The target is indolepyruvate oxidoreductase from Candidatus Nealsonbacteria, possibly a single domain of the enzyme.

Target sequence: MSAGEFVLYWRKNKINNMAKSFNIITSGTGGQGLITLLQIIAEAALLEGFDVKTSELHGLSQRGGSVETHIRFGNKVYSPLVSLGSADLILSLEISEALKMLFYASPKTVFVINKNLISYPGGFEEKKLIQKIKNFGKGSKYIIPASEICQKELGKEVVSGIYLLSYAVHKNLIPLKPKSILKAVSKVVPEKYLDLNKKAFELAKK

Starting nanobody, numbered sequentially along the chain: QVQLVETGGGLVQPGGSLRLSCTASGFTIKDNIMTWYRQAPGKQRELVAVISPSGTRTNYTDSVRGRFTISRDNTKNMVYLQMNSLKPEDTAVYYCNVILGDSWGQGTQVTVSS

Folding the sequences together gives this model.
């Protein structure tokens, strides 16, 4: 079953999945807007009438950077943390941070990843990290140059998270409606930045 | 300078057990997510198991879940893979690494045949 088929199945059987939640891990580094992304997803789920729980975690012995967020929504959610091996979607703004989330991945987990790699001492080649991700499990892997696209088309790579979320929603990789996501952007994002974020959302539809 | 040495492989019958060891030198593993990979003849190297720096979080590829156990000893700078209920499809060269690493050891051959 493809990722798009699973999401459609999940939507159609929402009432019959009383105890089942949709489990999202997001990951990246500080300053990439992961908390804003968490807030948008959670707000969109609330607007659609789901129960929602979220959590954020910082640093796996790494200085200055790693952020992971957990978003769970469904008819009833009992814990804010995604169980090991139970993520439906891993949405990452940085390639190495996606690999670090393999604790949460099942064979069917879908990966949506910004093609962005932050260099570090003894660093790994981007192509080799991408191959490690592609070789994990049978779930679909979407590796999208969202930062590059947002910089080129909008002059601001900082909105790459919104671009990537819009990409995932329009590919039916998250069981949330595009309208709900867009409404959530309007509620969460400061007015000063709203137009830019809406442009990023619309750009990902193409 | 960074080295990873895998040991403990061998020839074993189906249903048997092996314990693989990985000794790291030139760096300390204590702050690193550690992994085991395997590469069967004619196949790409695949992730088998992953363990967090503290050892409290682990995950496995589906084909080995419930049969293999990854563990670590940070004071000895070592990682282990306990392999139980071995099957012919587990036949491969096994490698350890840090999760982001591209420096590979020689690996250790595991052969499961009747």
């Amino acid at each position: 079953m493809s990722a798009g088929e699973f999401v459609l199945y999940w939507r159609k059987n929402k009432i019959n999945n009383m105890a089942k939640s949709f489990n999202i891990i997001t990951s990246g580094t500080g300053g990439q807007g992961l908390i804003t992304l968490l807030q948008i997803i959670a707000e969109a789920a609330l607007l659609e009438g789901f129960d929602v729980k979220t959590s954020e975690l910082h640093g796996l012995s790494q200085r200055g950077g790693s952020v992971e967020t957990h978003i769970r929504f469904g008819n009833k959610v009992y814990s804010p943390l995604v169980s090991l091996g139970s993520a439906d979607l891993i949405l990452s703004l940085e390639i190495s941070e996606a690999l670090k989330m393999l604790f949460y991945a099942s064979p069917k987990t879908v990966f949506v990843i910004n093609k962005n790699l932050i260099s570090y001492p003894g660093g790994f080649e981007e192509k080799k990290l991408i191959q490690k991700i592609k070789n994990f499990g049978k779930g679909s892997k979407y590796i999208i140059p969202a930062s590059e696209i947002c910089q080129k088309e909008l002059g601001k790579e900082v909105v790459s998270g919104i671009y990537l979320l819009s990409y995932a929603v329009h590919k039916n990789l998250i069981p949330l409606k595009p309208k709900s996501i867009l409404k959530a952007v309007s509620k969460v994002v400061p007015e000063k930045y709203l137009d830019l974020n809406k442009k990023a959302f619309e750009l990902a539809k193409k | 300078q960074v080295q990873l040495v895998e040991t403990g492989g061998g020839l074993v019958q189906p249903g048997g057990s092996l314990r693989l060891s990985c000794t790291a030198s030139g760096f300390t593993i204590k702050d690193n997510i550690m992994t085991w990979y395997r590469q069967a003849p004619g196949k790409q190297r695949e992730l088998v198991a992953v363990i967090s720096p503290s050892g409290t979080r682990t995950n496995y590829t589906d084909s080995v879940r419930g049969r293999f156990t990854i563990s670590r000893d940070n004071t000895k700078n070592m990682v282990y893979l306990q392999m139980n209920s071995l099957k012919p499809e587990d036949t491969a060269v096994y490698y350890c690494n840090v999760i982001l690493g591209d420096s590979w050891g020689q690996g250790t051959q595991v052969t499961v045949s009747s």

All structures and binding effects here are computed rather than measured, and the predictions may be mistaken.

Round 1 makes the mutations N59V, V98D and L100I in the binder. N59, in CDR2, hydrogen-bonds to the target backbone at L102, F103 and A105 and rests against F103. In CDR3, V98 grazes target K132, while L100 packs against target S96, L99, Y120 and L129. Predicted affinity decreases, so the starting design remains the baseline. V59 touches only target L84, D98 finds no steady partner, and I100 meets target L99 and F124. Valine's side chain cannot form hydrogen bonds, a plausible cost, though the mutations are not separated here.

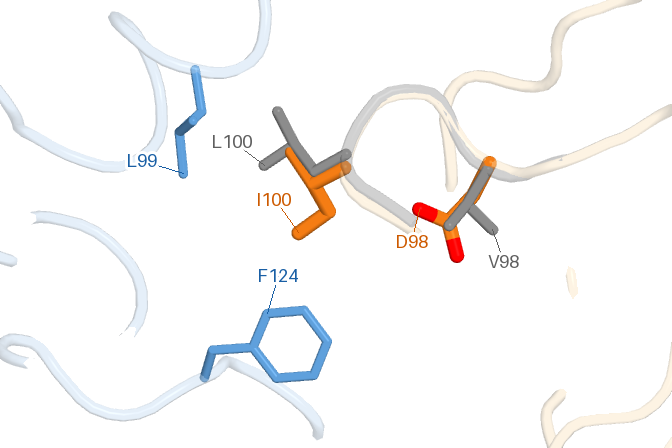
L100I and V98D near target L99 and F124, with the old binder laid onto the new pose; old side chains are gray, new ones orange and target residues blue. These views use one predicted model apiece and draw its polar contacts as dashes; a bond that most other predictions lack is treated as absent in the text.

Round 2 combines I33P, I51L and R57L. I33, in CDR1, lies against target K100 and F103. In CDR2, I51 only brushes F103, whereas R57 forms a salt bridge with target E68, hydrogen-bonds to Y104 and packs on F103. The variant ranks far lower and cannot be placed with confidence. Leucine lacks arginine's charge and proline may distort CDR1, so either could contribute.

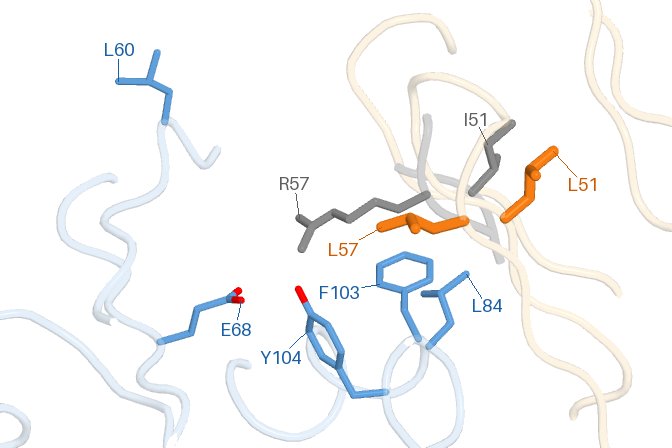
R57L and I51L with target L60, E68, L84, F103 and Y104.

Round 3 tests L100E alone, replacing the leucine that contacts target S96, L99, Y120 and L129. Predicted affinity increases, and this design becomes the baseline. E100 lies against target F124 and L129. A negative charge might suit a surface bearing the target lysines K100, K128 and K132, but E100 makes no salt bridge, and its contacts do not explain the gain.

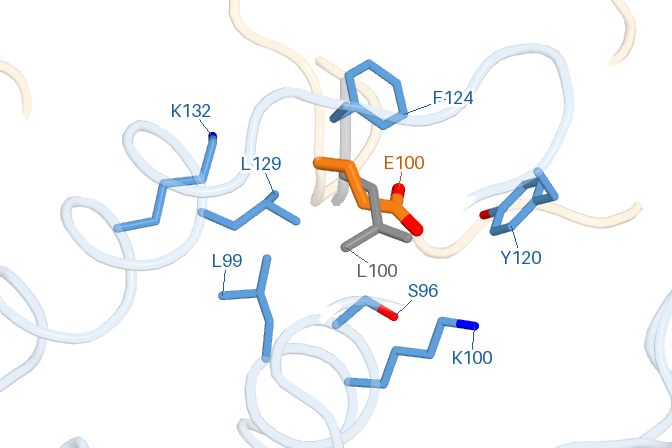
L100E among target S96, L99, K100, Y120, F124, L129 and K132.

In round 4 the mutation is I99Y. This CDR3 isoleucine packs against the target's own L99, and its backbone hydrogen-bonds to target K132. The design scores far below the baseline, with no reliable pose. A tyrosine ring is probably too bulky for this spot against the target helix.

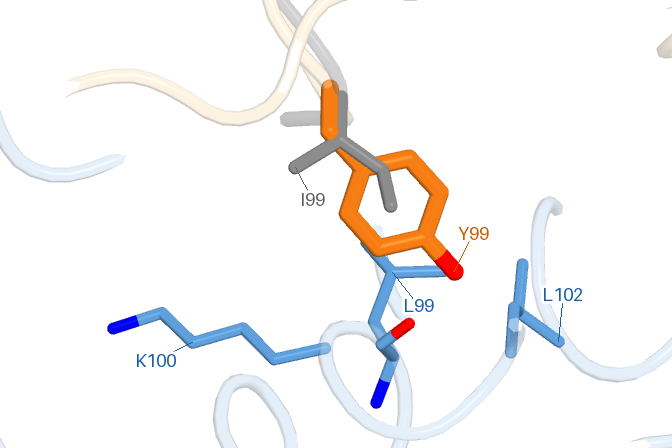
I99Y beside target L99, K100 and L102, with the variant laid onto the earlier design's pose.

Round 5 brings together T28S, E100L and G101S. T28, in CDR1, has no stable contact, E100 touches target F124 and L129, and the backbone of G101 hydrogen-bonds to target K132. Predicted affinity decreases sharply. S28 remains free of the target, L100 meets target S96 and F124, and S101 keeps the backbone bond, while binder N32 gains a hydrogen bond to target Q62. Undoing round 3 may account for some of the drop, but the contacts give no clear cause.

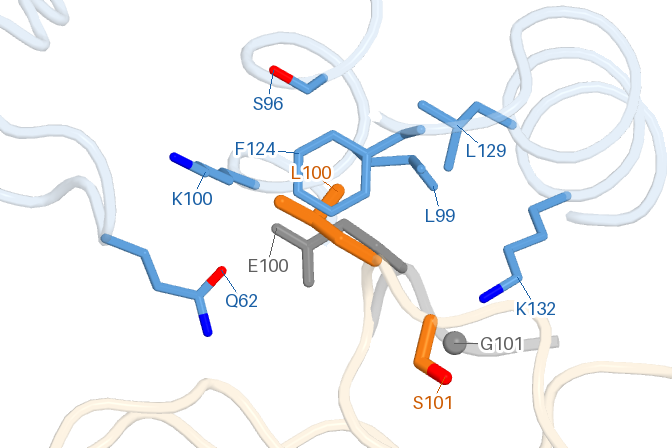
E100L and G101S with target Q62, S96, L99, K100, F124, L129 and K132.

Round 6 introduces R57L, T58D and D102T. In the baseline, R57 reaches target E68 and Y104 and packs against L84 and F103, both of which binder T58 barely reaches. D102, in CDR3, forms a salt bridge with target K128 but also sits near the like-charged E125. This combination ranks lower. L57 keeps the packing without the polar bonds, D58 stays marginal, and T102 hydrogen-bonds to target E125 and touches K128 and L129. Binder Y37 and I99 gain contacts as E100 loses its own. The lost salt bridges probably outweigh what is added.

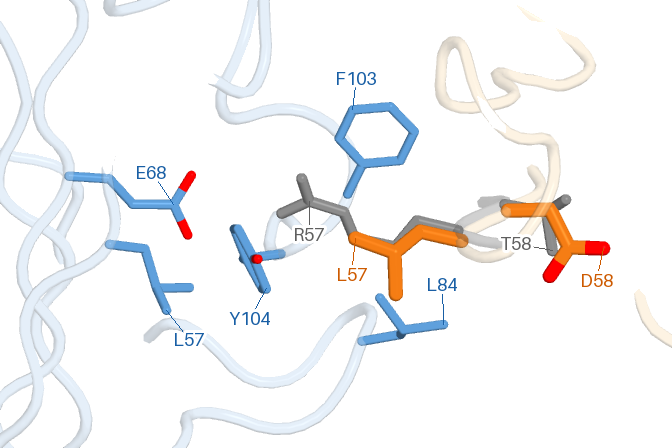
R57L and T58D near target L57, E68, L84, F103 and Y104.

Round 7 changes only the arginine that bonds to target E68 and Y104, with R57Y. Predicted affinity decreases greatly, and no convincing complex emerges. Tyrosine can pack and donate a hydrogen bond, but it is rigid and uncharged, which suggests that the site depends on arginine's flexible reach and positive tip.

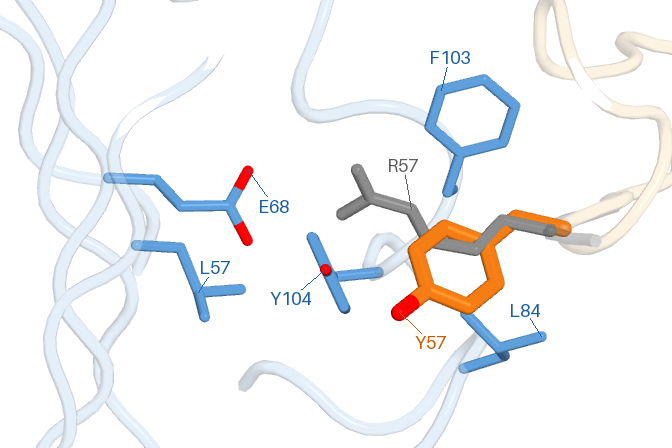
R57Y with target L57, E68, L84, F103 and Y104.

The mutation in round 8 is N59I, at the asparagine that bonds to the target backbone at L102, F103 and A105. The result ranks far below the baseline. I59 packs against target L102 and F103 but makes no hydrogen bonds. The binder also loses the R57 salt bridge and the framework contacts of L47 with target F136 and D62 with target P107. The asparagine's amide seems to hold the surrounding interface in register by pairing with backbone groups at the end of the target helix.

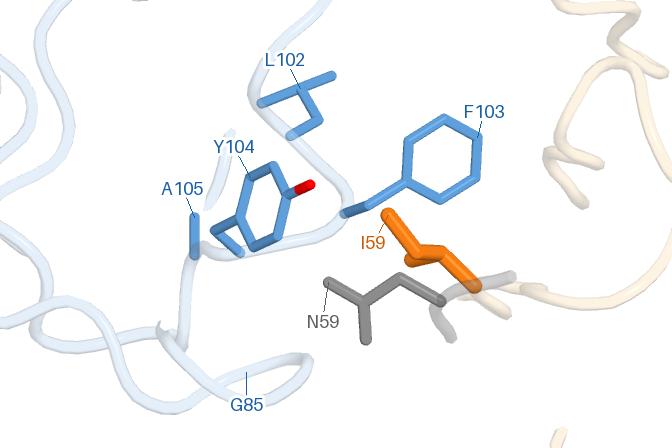
N59I beside target G85, L102, F103, Y104 and A105.

Round 9 joins N59Y, E100D and G101S, altering that same asparagine, the glutamate against target F124 and L129, and the glycine bonded to target K132. The variant scores far lower, and its position on the target is uncertain. Losing the amide at 59 could be enough, although the shorter acid and the serine may also matter.

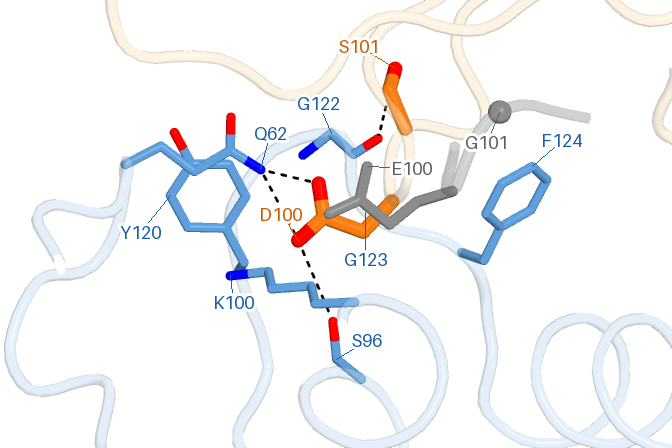
E100D and G101S with target Q62, S96, K100, Y120, G122, G123 and F124.

Round 10 applies I33R, I51M and G101P. I33 rests on target K100 and F103, I51 skims F103, and G101 bonds through its backbone to target K132. There is a large decrease in predicted affinity, without a dependable pose. Arginine would bring positive charge next to target K100, and proline restricts the backbone and lacks its NH group. Neither effect is isolated.

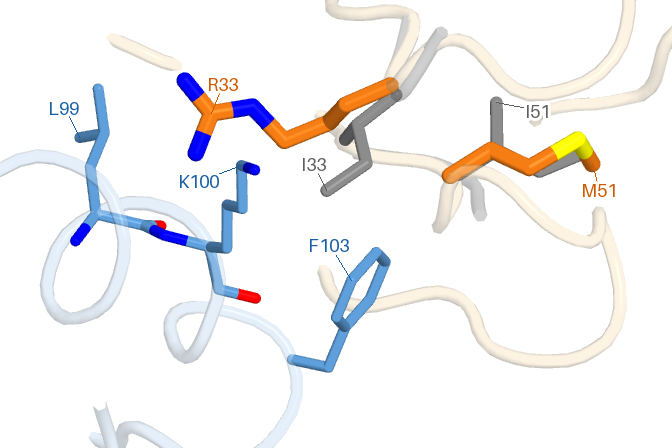
I33R and I51M near target L99, K100 and F103, with the variant laid onto the earlier design's pose.

In round 11, E100M replaces the glutamate lying against target F124 and L129. The design ranks much lower. M100 keeps those contacts and adds target L99 and K100, and binder D102 no longer sits close to target E125. These changes look favorable and leave the result unexplained, a reminder that more contact need not mean higher predicted affinity.

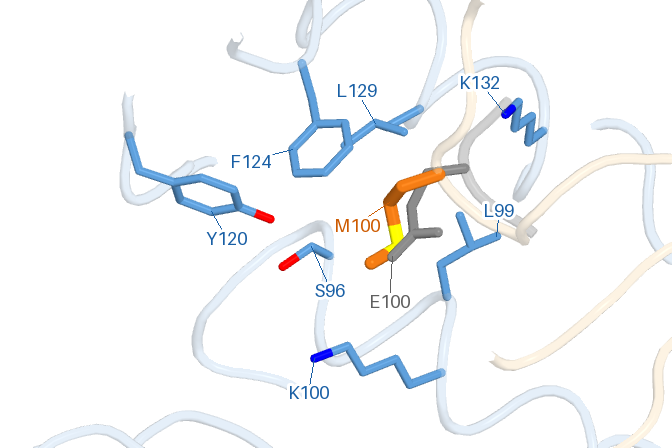
E100M among target S96, L99, K100, Y120, F124, L129 and K132.

Round 12 trims the residue that packs on target L99 and bonds to K132, with I99V. Predicted affinity is essentially unchanged, and the baseline stands. V99 preserves both interactions, while binder Y37 gains contact with target K132 and E100 loses L129. A smaller aliphatic side chain apparently does the same job.

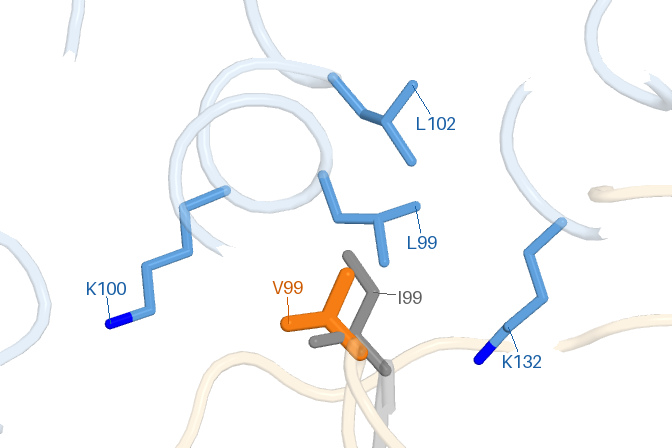
I99V with target L99, K100, L102 and K132.

Round 13 tries N59M, again at the asparagine bonded to target L102, F103 and A105. It scores far below the baseline. The binder shifts, and M59 lies against target L60, L84, F103 and Y104. Binder I33 and S52 leave F103, and L47 moves from target F136 to L84 and F103. As with isoleucine, hydrophobic packing appears a poor substitute for directional hydrogen bonds.

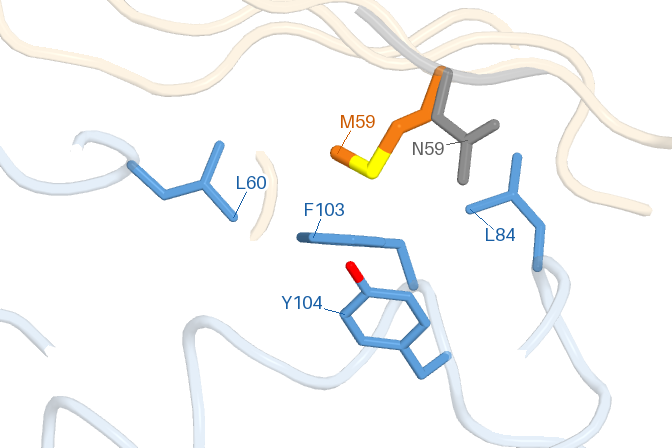
N59M near target L60, L84, F103 and Y104, with the old binder laid onto the new pose.

Round 14 makes T58I, at a CDR2 residue in only glancing contact with target L84 and F103. The variant ranks about level with the baseline and is not kept. I58 is just as peripheral, though binder R57 loses contact with target L84 and E100 with L129. This side chain likely contributes little to recognition.

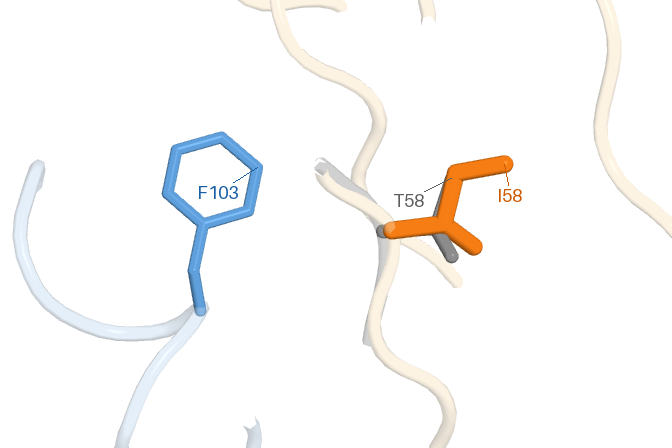
T58I beside target F103.

Round 15 groups I33V, R57F and T58S, changing the isoleucine on target K100 and F103, the arginine paired with target E68, and the peripheral threonine. Predicted affinity decreases steeply, and the pose is unresolved. Phenylalanine offers neither charge nor a hydrogen bond, so it is a likely cause given round 7, but the other mutations may add to it.

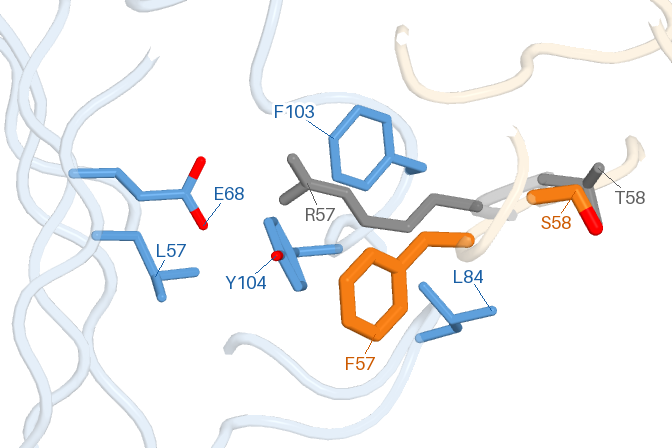
R57F and T58S with target L57, E68, L84, F103 and Y104.

Round 16 changes a stretch of CDR3 with I99L, E100L and G101S. I99 packs on target L99, E100 meets target F124 and L129, and the backbones of I99 and G101 bond to target K132. This design scores above the baseline and takes its place. Binder L99 and S101 retain those interactions, and L100 settles against target S96 and L99. Binder N97 adds a hydrogen bond to K132, and D102 is no longer close to target E125. Round 5 also contained E100L and G101S, with T28S instead of I99L, and ranked far lower. The loop residues may therefore work as a set, and no single mutation can be credited.

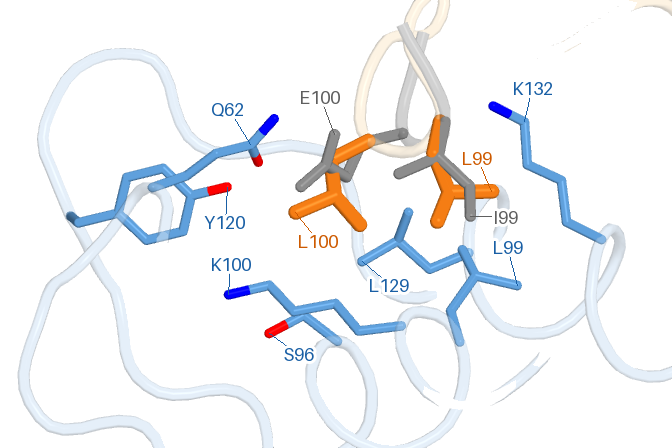
E100L and I99L with target Q62, S96, L99, K100, Y120, L129 and K132.

Round 17 makes R57V, V98I and D102I. R57 bonds to target E68 and Y104, V98 grazes target K132, and D102 packs against target F124 and K128, forming a salt bridge with the lysine. The variant ranks far lower and has no trustworthy pose. Aliphatic side chains cannot keep either salt bridge, which probably removes support from both CDR2 and CDR3.

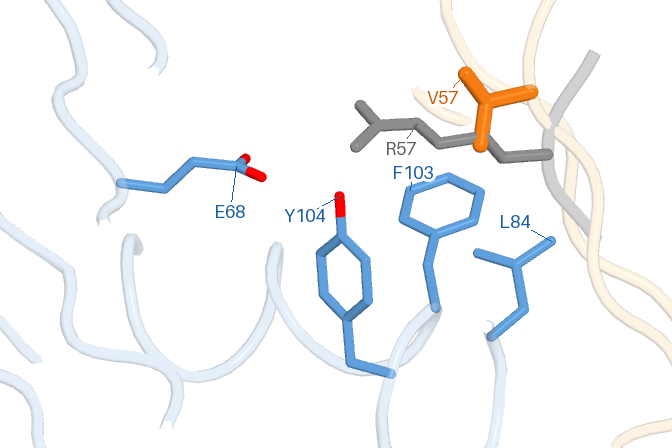
R57V near target E68, L84, F103 and Y104.

Round 18 combines N59D, L100D and S101T. N59 bonds to the target backbone, L100 packs on target S96 and L99, and S101 bonds to target K132. Predicted affinity decreases heavily, and the binder cannot be reliably positioned. Aspartate resembles asparagine in shape but cannot donate hydrogen bonds to backbone carbonyls. That is a plausible cause, though the CDR3 mutations may share in it.

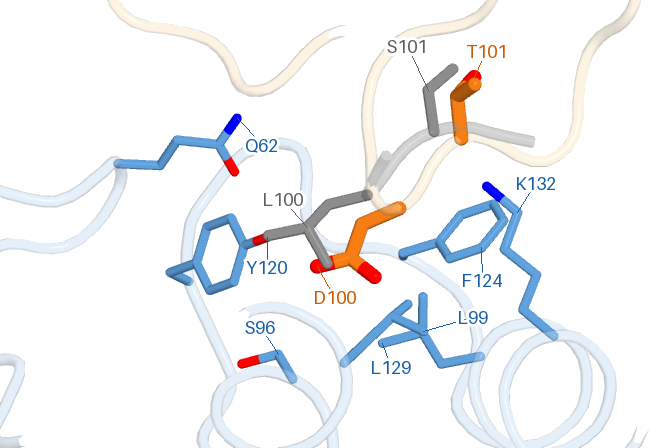
L100D and S101T with target Q62, S96, L99, Y120, F124, L129 and K132, the variant laid onto the earlier design's pose.

The best design overall is the one from round 16, which ranks far higher than the start and has a confidently modelled interface. Position 100 has returned to leucine, so it differs from the start only by I99L and G101S.

Final sequence: QVQLVETGGGLVQPGGSLRLSCTASGFTIKDNIMTWYRQAPGKQRELVAVISPSGTRTNYTDSVRGRFTISRDNTKNMVYLQMNSLKPEDTAVYYCNVLLSDSWGQGTQVTVSS

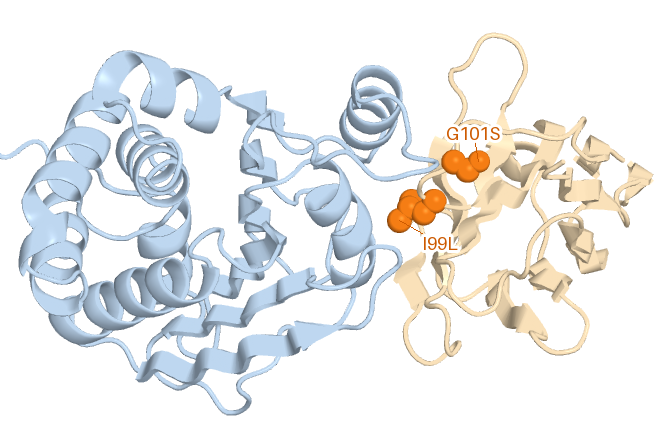
The whole final complex, with the target pale blue, the binder pale orange and the side chains that differ from the start as orange spheres.

The predictions favor a binder that surrounds target F103 with I33, V50 and S52 and secures this patch with polar side chains. Position 57 is best served by arginine, reaching target E68 and Y104, and position 59 by asparagine, bonding to the target backbone. Every variant that replaces either ranks lower, whereas position 58 tolerates isoleucine.

In CDR3, the predictions favor an aliphatic residue at 99 against target L99, hydrogen bonds to target K132 from N97 and the backbone at 99 and 101, and probably an aspartate at 102 facing target K128. Position 100 depends on context: glutamate is preferred in the starting loop, while leucine does well between binder L99 and S101. The changes to avoid are a bulky aromatic at 99, methionine at 100, and any trade of the polar bonds at 57 and 59 for hydrophobic contact.